# Fitting an antibody to a charged surface on a sigma-70 region 2 protein

A surface that mixes charged and oily side chains poses a chemical problem: a binder must cover the oily patches while replacing the water it strips from polar groups with suitable partners. Here an antibody Fv faced such a site, largely helical, on an RNA polymerase sigma-70 region 2 domain-containing protein from Sphingobacteriaceae. All structures and binding effects below were computed, and none is an experimental finding.

Target: MEKLVITQLDDTELQTQFSGFYRDNFLKVKLTLVFMGVDEETAKDISQEAFAKLWSAWTQFETDAARMGFMKVVSKNLWIDRCRKSKYEGMYLSEAAYANSLSSDMLYYKELLEATEKALEPFKDDYRKIYFEIKLNGCSYKEVSERFQINIKTLERHMTKMSKTVRGYLEKYYAHLSLLVVLLNF

Starting antibody: VH: QVQLQQWGAGLLKPSETLSLTCAVYGGLFFGFYQSWIRQPPGKGLEWIGEIFLKSITYYNPSLKSRVTISVDTSKNQFSLKLSSVTAADTAVYYCARAFAGFGLRDFRNWGQGTLVTVSS VL: DVVMTQSPLSLPVTPGEPASISCRSSQSLLSSRGFNYLDWYLQKPGQSPQLLIYLASRRASGVPDRFSGSGSGTDFTLKISRVEAEDVGVYYCMQSRRLPPTFGQGTKVEIK

Structure prediction before any mutation:
């Protein structure tokens, strides 16, 4: 597991809370980045940086769900910033990084994707594709609006409807995936 | 290393259905666009369509009414069907895959190609 | 569809000399996030295409550093700093900013 630098200036209880959160969620944050195409070493580095930022803001959040929301935003933004400034070949992806990330967590992730695809069956083909472009494949609403030439307000409305449908389906039939649903903003 | 191997019948008569299959070896199936691309003899490349997961497809509008791409995830295989072929569909057909991150279609892996000839 | 126009369409080269291929798109390939969705492929005689450059300027794994890509928006260039005999074949640019992805007509590079 990844090492965490813990400062000696903080309350012991706060350090214990943070260490527990880190231990429970580091791999999930890293795997989210790997699925976005980040190589494993870069995903590890970004994850560590994002957790350092969370520690600096630890007491600003009342729940672990809010802290995980912070982690998703910060880690994604750190990756996007590196992509914009990239001087490194292959920052995108190593097939070996994916092979090394196969685990029981990957099996739950695969199950989540398959269940989500099933939940979206009633929607038009373009919107089902757009859902995954935004939720999984790292695309912004603006990029998708441009690519598919769909008005951004219309896109937002459909994403809201699809997200509600997916969450309802997963809550009813796949309650064991509830943490992944929150982490991946499904 | 990841390898794509493709197969299917190479000689068709007009109005028949083209059917090709591609298998992915040594790599992940999830997280990639599985795609078909064709090249008429002596000409350039034309993207046919793609599939993500089991059913998330997009087809070139020029071919959409005739194209079906499907997967068999248990075998890591995906297939192309192109109905009602004519001589204009004579081409080398390639399967290809690209990592789906950021909506990219950088096709890093290609099958060996299958020449499909539609007799006049 | 986005139209991709390559020039020249035929490029005879002398080994050891530089070569340059131009690709122009009918629409900007630069996304709101700052990515240029432009790839370069080489198809050697009798082979499947192979990826050389993605996102306009990034070399794919295993591609020699004599290959470089540049450009932004609508105008892109592939350069080979010192052409080798194994570099012969047809070079294609491809855009993926809009669906469907579309290719240029190809540039045939061959030894004089």

Numbering runs sequentially along each chain. Antibody residues are marked heavy or light, and unmarked residues belong to the target. Each round mutated the reference, meaning the best design so far.

## Round 1: heavy S55P, heavy G103V, light R58S

Heavy S55, in CDR-H2, hydrogen-bonded to E117 and R128. Heavy G103 grazed the target, and light R58 bonded to the C83 backbone. The computed result was much weaker binding. No reliable pose emerged, but proline lacks both a hydroxyl and a backbone NH, so it may have broken the bonds to E117.

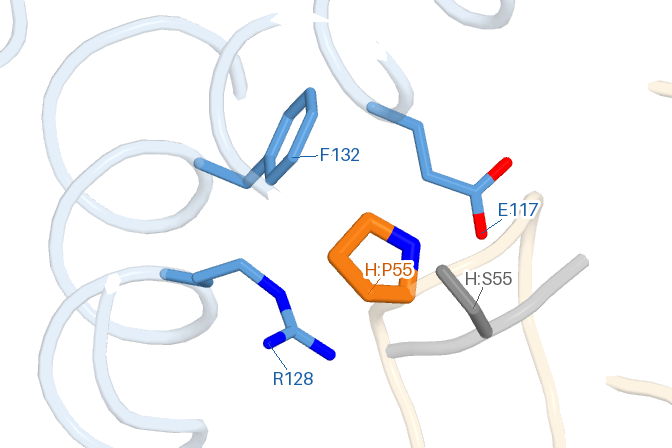
Heavy S55P beside E117, R128 and F132, with the old side chain gray, the new one orange and target residues blue. The close-ups each come from a single predicted structure, whose polar contacts are dashed; the text counts only contacts that most of the models share.

## Round 2: heavy F30D, I56Y and F99D

Heavy F30 lay against K110, heavy I56 against E117, R128, K129 and F132, and heavy F99 against M36, G37, L93 and Y98. The mutant complex was predicted to hold less tightly than the reference. Its pose was uncertain, though replacing two packing rings with carboxylates plausibly sacrificed hydrophobic contact.

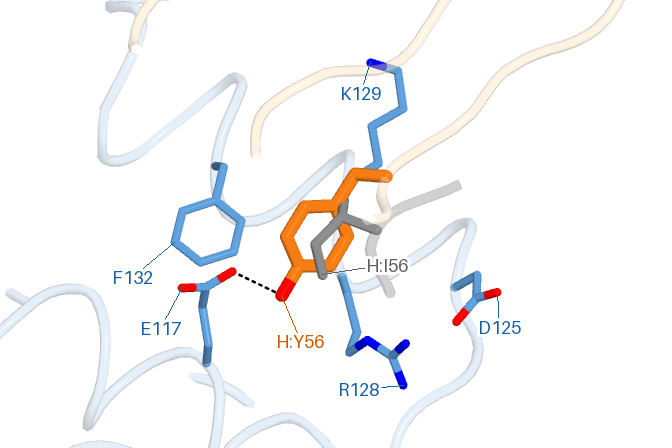
Heavy I56Y among E117, R128, K129 and F132.

## Round 3: heavy F32Y, F52W and S55K

Heavy F32 rested on E95 and Y98, heavy F52 covered F132 and L136, and heavy S55 bridged E117 and R128. With these mutations, the antibody was expected to bind far less readily. It found no dependable pose. All three side chains grew, so crowding was one possible cause.

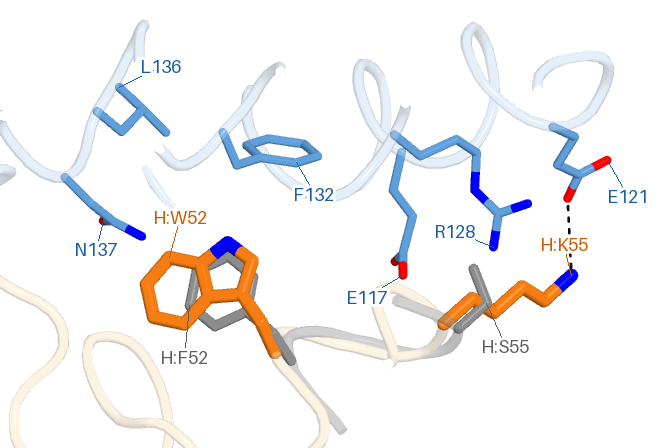
Heavy S55K and F52W near E117, R128, F132 and L136.

## Round 4: heavy L53F, S55P and L104Y

Heavy L53 touched L113, E117 and F132, heavy S55 bonded to E117 and R128, and heavy L104 met Y92. Adding these mutations made predicted binding much weaker. Again the pose was unresolved, and suspicion fell on the proline shared with round 1.

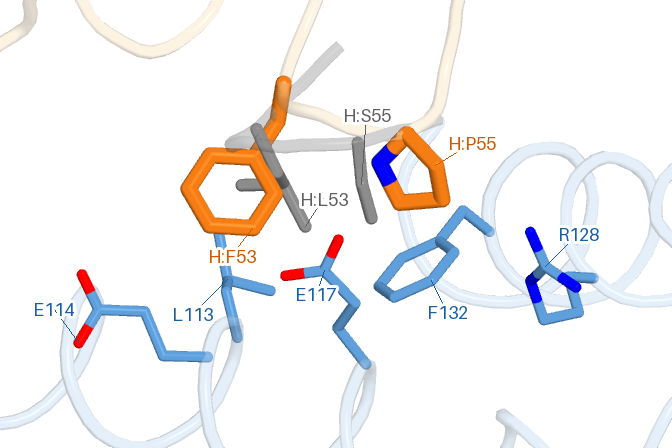
Heavy L53F and S55P near L113, E117, R128 and F132.

## Round 5: heavy G31R, heavy K54T, light S32D

Heavy G31, in CDR-H1, had no steady contact. Heavy K54 bonded to E117 through its backbone, and light S32 skimmed S140, K142, E143 and E146. The calculation gave much tighter binding, and all three mutations entered the reference.

Heavy R31 reached M36 and L136 and hydrogen-bonded to Y98, N137 and the F35 backbone. Heavy T54 added a side-chain bond to E117. Light D32 bonded to S140 and lay against K142, although near the like-charged E143. The added polar partners probably helped, but no one mutation could be credited.

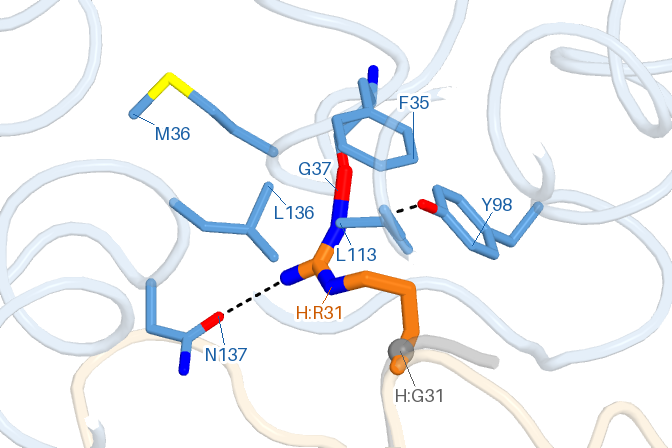
Heavy G31R near the target's F35, M36, Y98, L136 and N137.

## Round 6: heavy L28R, heavy L53I, light R58S

Heavy L28 contacted E95, Y98 and A99, heavy L53 touched L113, E117 and F132, and light R58 bonded to the C83 backbone. The modelled complex held about as tightly as the reference, which was retained. Heavy I53 kept the same partners, heavy R28 bonded to the V34 and A96 backbones, and light S58 only brushed K87. The C83 bond therefore seemed dispensable.

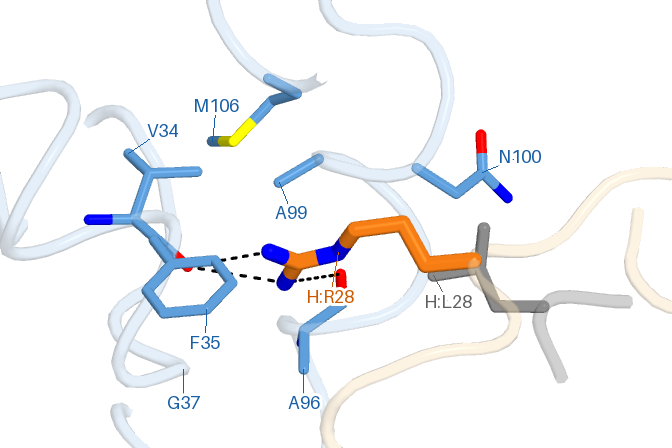
Heavy L28R near V34, A96 and A99.

## Round 7: heavy D106T, light R33Y

Heavy D106 bonded to Y92. Light R33, in CDR-L1, touched I80 and C139, bonded to the G138 backbone and formed a salt bridge with E143. The mutated antibody was predicted to bind much as before. Heavy T106 lost contact, while light Y33 bonded to R84, G138 and S140. These bonds, with a new salt bridge from light D32 to K142, may have offset the losses.

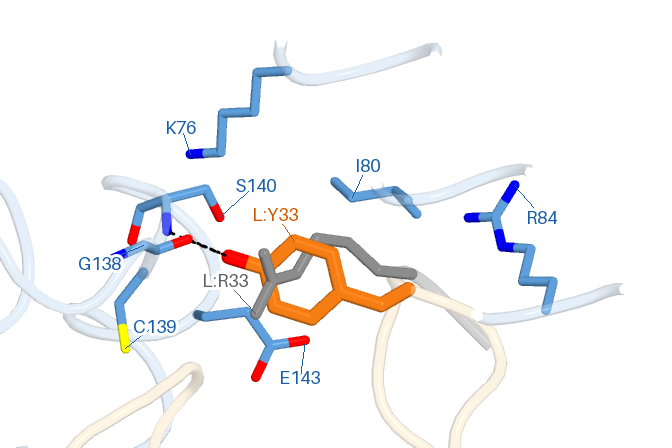
Light R33Y among I80, R84, G138, S140 and E143.

## Round 8: heavy G101H, light R58Y

Heavy G101, in CDR-H3, scarcely reached N137, and light R58 bonded to the C83 backbone. Adding this pair made little difference to expected binding. Heavy H101 bonded to W79 and light Y58 settled on K87 and G90, but contacts with Y92 and a salt bridge to E133 disappeared elsewhere, suggesting an even trade.

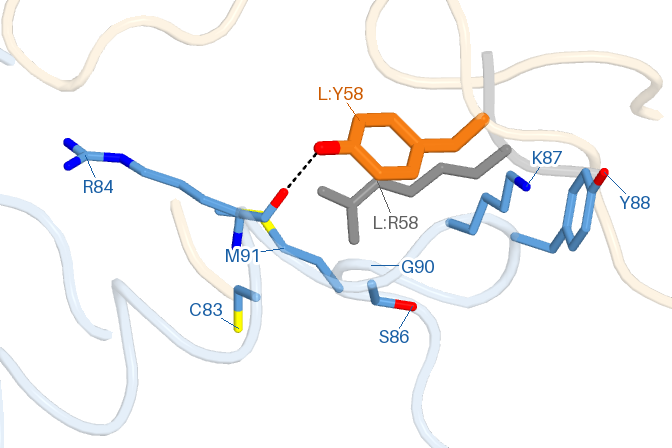
Light R58Y near C83, K87 and G90.

## Round 9: heavy L28M, F32R and F102Y

Heavy L28 contacted E95, Y98 and A99, and heavy F32 rested on E95. Heavy F102 packed against W79 and C83, with a backbone bond to N137. Computed binding was weaker. Heavy R32 gained a salt bridge to E95, but heavy M28 left A99, and heavy Y102 kept its backbone bond while leaving W79 and C83 for G138. Lost packing may have outweighed the new charge pair.

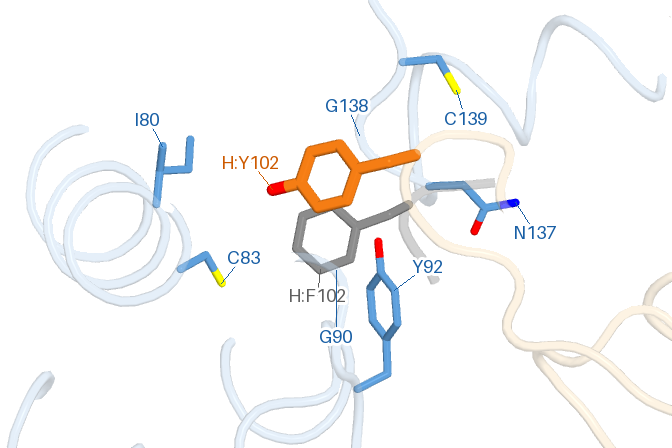
Heavy F102Y near C83, N137 and G138.

## Round 10: heavy R31S, F32L and S55D

Heavy R31 bonded to F35, Y98 and N137, heavy F32 touched E95, and heavy S55 bridged E117 and R128. This complex was predicted to be far looser than the reference. The pose shifted, and heavy S31 and heavy L32 made no steady contact. Heavy D55 paired with R128 but placed a negative charge beside E117, a repulsion that likely contributed.

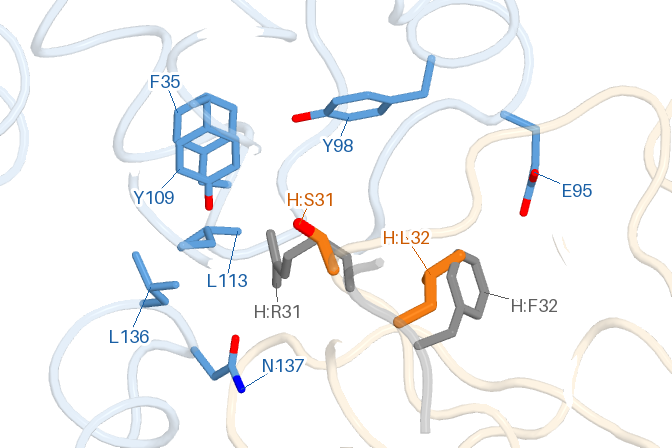
Heavy R31S and F32L near the target's F35, E95, Y98 and N137.

## Round 11: heavy R31G, light R33N, light R97F

Heavy R31 bonded to F35, Y98 and N137, while light R33 and light R97 formed salt bridges with E143 and E146 respectively. So altered, the antibody was expected to bind about as readily as before. Heavy G31 merely grazed Y98, light N33 hydrogen-bonded to E143, and light F97 lay on E146 and R147. Unless these changes compensated for it, heavy R31 mattered less than its many contacts implied.

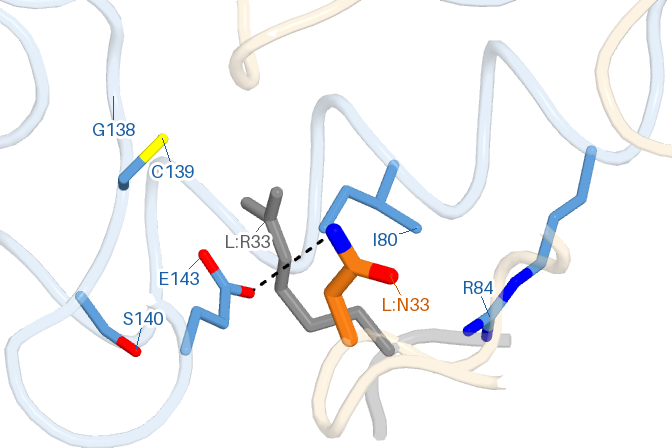
Light R33N near R84, G138 and E143.

## Round 12: heavy Y33F and F99M

Heavy Y33 bonded to E133, and heavy F99 now rested on Y92. Introducing both mutations left predicted binding essentially unchanged. Heavy F33 packed against N137, and heavy M99 against L93, E95 and Y98. The hydroxyl appeared expendable, and methionine may have preserved nonpolar contact that aspartate could not offer in round 2.

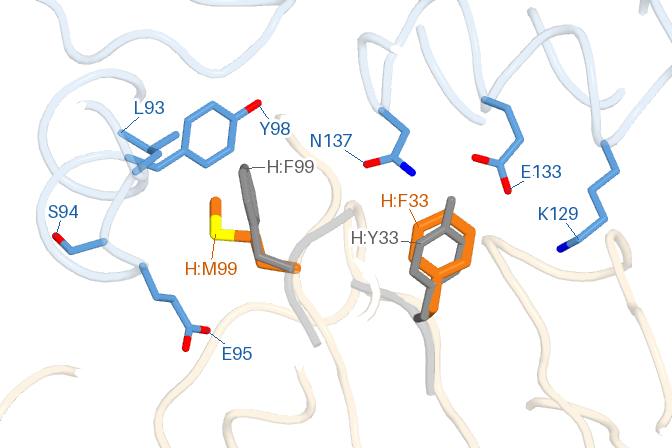
Heavy F99M and Y33F near L93, E95, Y98, E133 and N137.

## Round 13: heavy L28Y and L53R

Heavy L28 contacted E95, Y98 and A99, and heavy L53 touched L113, E117 and F132. The calculation indicated weaker binding. Heavy Y28 retained only A99, while heavy R53 gained a salt bridge to E117 but left F132. Since isoleucine had kept that ring covered, a charge may have been a poor substitute here.

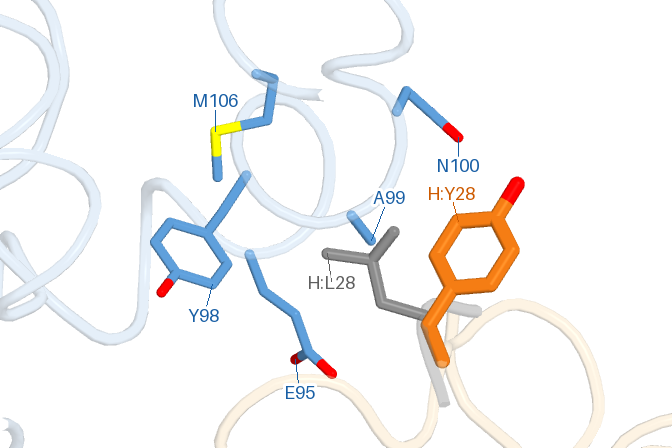
Heavy L28Y near E95, Y98 and A99.

## Round 14: heavy T54Y and R105G

Heavy T54 bonded to E117. Heavy R105 paired with E133 but sat near the positive K129 and R147. The modelled complex was about as tight as the reference. Heavy Y54 kept the backbone bond to E117 and added a bond to E114, whereas heavy G105 lost contact. Removing the arginine perhaps relieved as much repulsion as it cost in attraction.

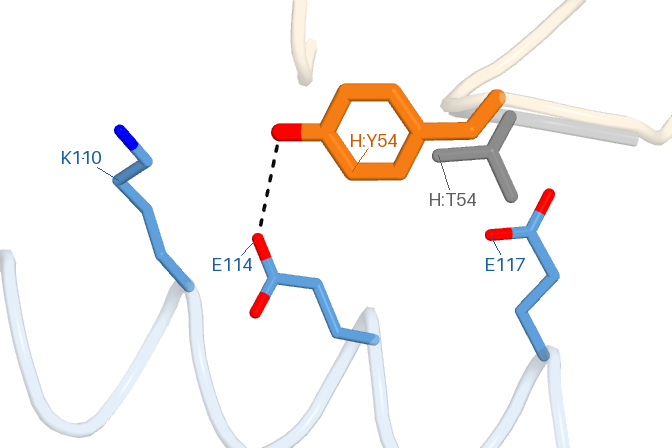
Heavy T54Y near K110, E114 and E117.

## Round 15: heavy L28S, heavy R108K, light F35W

Heavy L28 contacted E95, Y98 and A99, heavy R108 touched Y92, and light F35 lay on C83 and R84. This antibody was predicted to bind roughly as before. Heavy S28 and heavy K108 had no steady partners, and light W35 covered C83 and M91. Losing the leucine's contacts was thus tolerable, so they alone were unlikely to explain rounds 9 and 13.

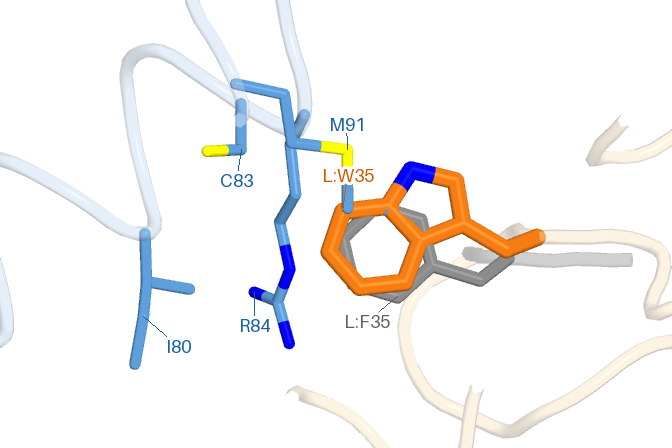
Light F35W near C83, R84 and M91.

## Round 16: heavy A98V and F102L

Heavy A98 had no steady contact, and heavy F102 packed against W79 and C83, with its backbone bonded to N137. Adding these mutations made predicted binding tighter, and both joined the reference. Heavy L102 kept those contacts and also reached M91, suggesting that a branched aliphatic side chain fitted this patch better than a flat ring. Heavy V98 still made no steady contact, but could have helped shape the loop.

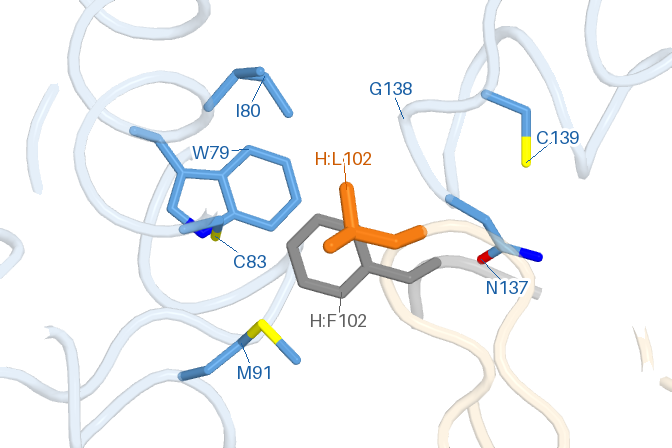
Heavy F102L among W79, C83, M91 and N137.

## Round 17: heavy S55L, heavy R105K, light Y37L

Heavy S55 bridged E117 and R128, heavy R105 paired with E133, and light Y37 skimmed E143 and R147. Computed binding was much weaker. Heavy K105 kept the salt bridge, and light L37 remained marginal. Heavy L55 made backbone bonds and touched E117 and E121, but offered no hydroxyl. Placing an oily group among these charges was the likeliest cost.

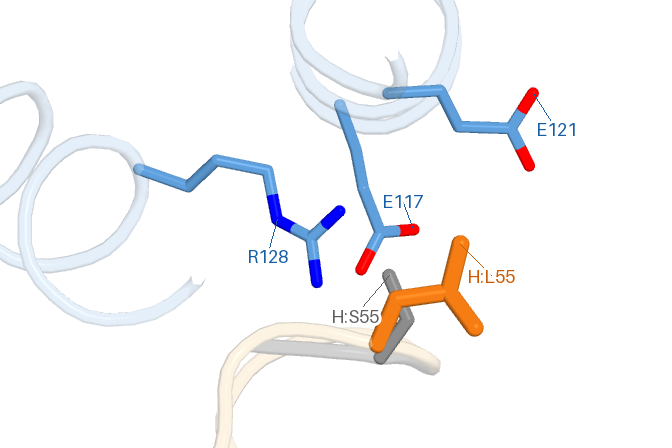
Heavy S55L near E117, E121 and R128.

## The resulting design

The best design came from round 16 and carried heavy G31R, K54T, A98V and F102L with light S32D. Its interface was confidently modelled, and its predicted binding was far better than at the start.

Final antibody: VH: QVQLQQWGAGLLKPSETLSLTCAVYGGLFFRFYQSWIRQPPGKGLEWIGEIFLTSITYYNPSLKSRVTISVDTSKNQFSLKLSSVTAADTAVYYCARVFAGLGLRDFRNWGQGTLVTVSS VL: DVVMTQSPLSLPVTPGEPASISCRSSQSLLSDRGFNYLDWYLQKPGQSPQLLIYLASRRASGVPDRFSGSGSGTDFTLKISRVEAEDVGVYYCMQSRRLPPTFGQGTKVEIK

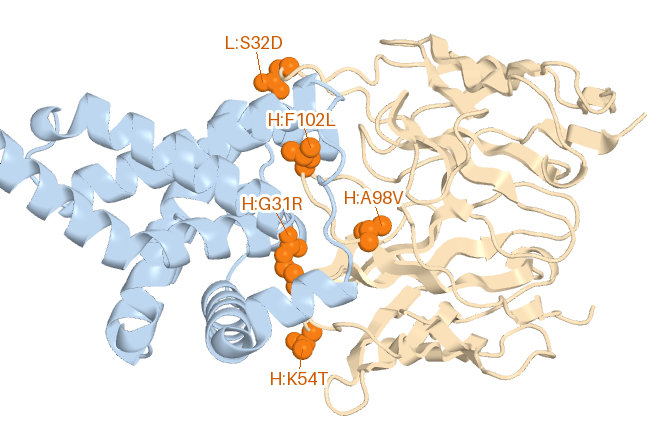
The final complex, with the target pale blue, the antibody pale orange and side chains that differ from the start as orange spheres.

## What the target wanted

Most consistently, the predictions favored serine at heavy 55, where a small, neutral hydroxyl could serve both E117 and R128. Every design with proline, lysine, aspartate or leucine there fared far worse, although each carried other mutations. Around it, heavy F52, heavy I56 and a branched aliphatic residue at heavy 53 covered the patch formed by L113, F132 and L136.

The models also favored leucine at heavy 102 against W79, C83 and M91, together with valine at heavy 98, and nonpolar bulk at heavy 99. Heavy R31, heavy T54 and light D32 were favored as a polar set, though the first two could be replaced in some combinations. Every substitution of heavy F32 came in a poorer design, making it prudent to keep, while light 33 and light 58 accepted varied side chains.

The exchanges to avoid, on these predictions, were those that removed the heavy 55 hydroxyl or traded hydrophobic packing for charge. A new salt bridge alone did not mark a better design.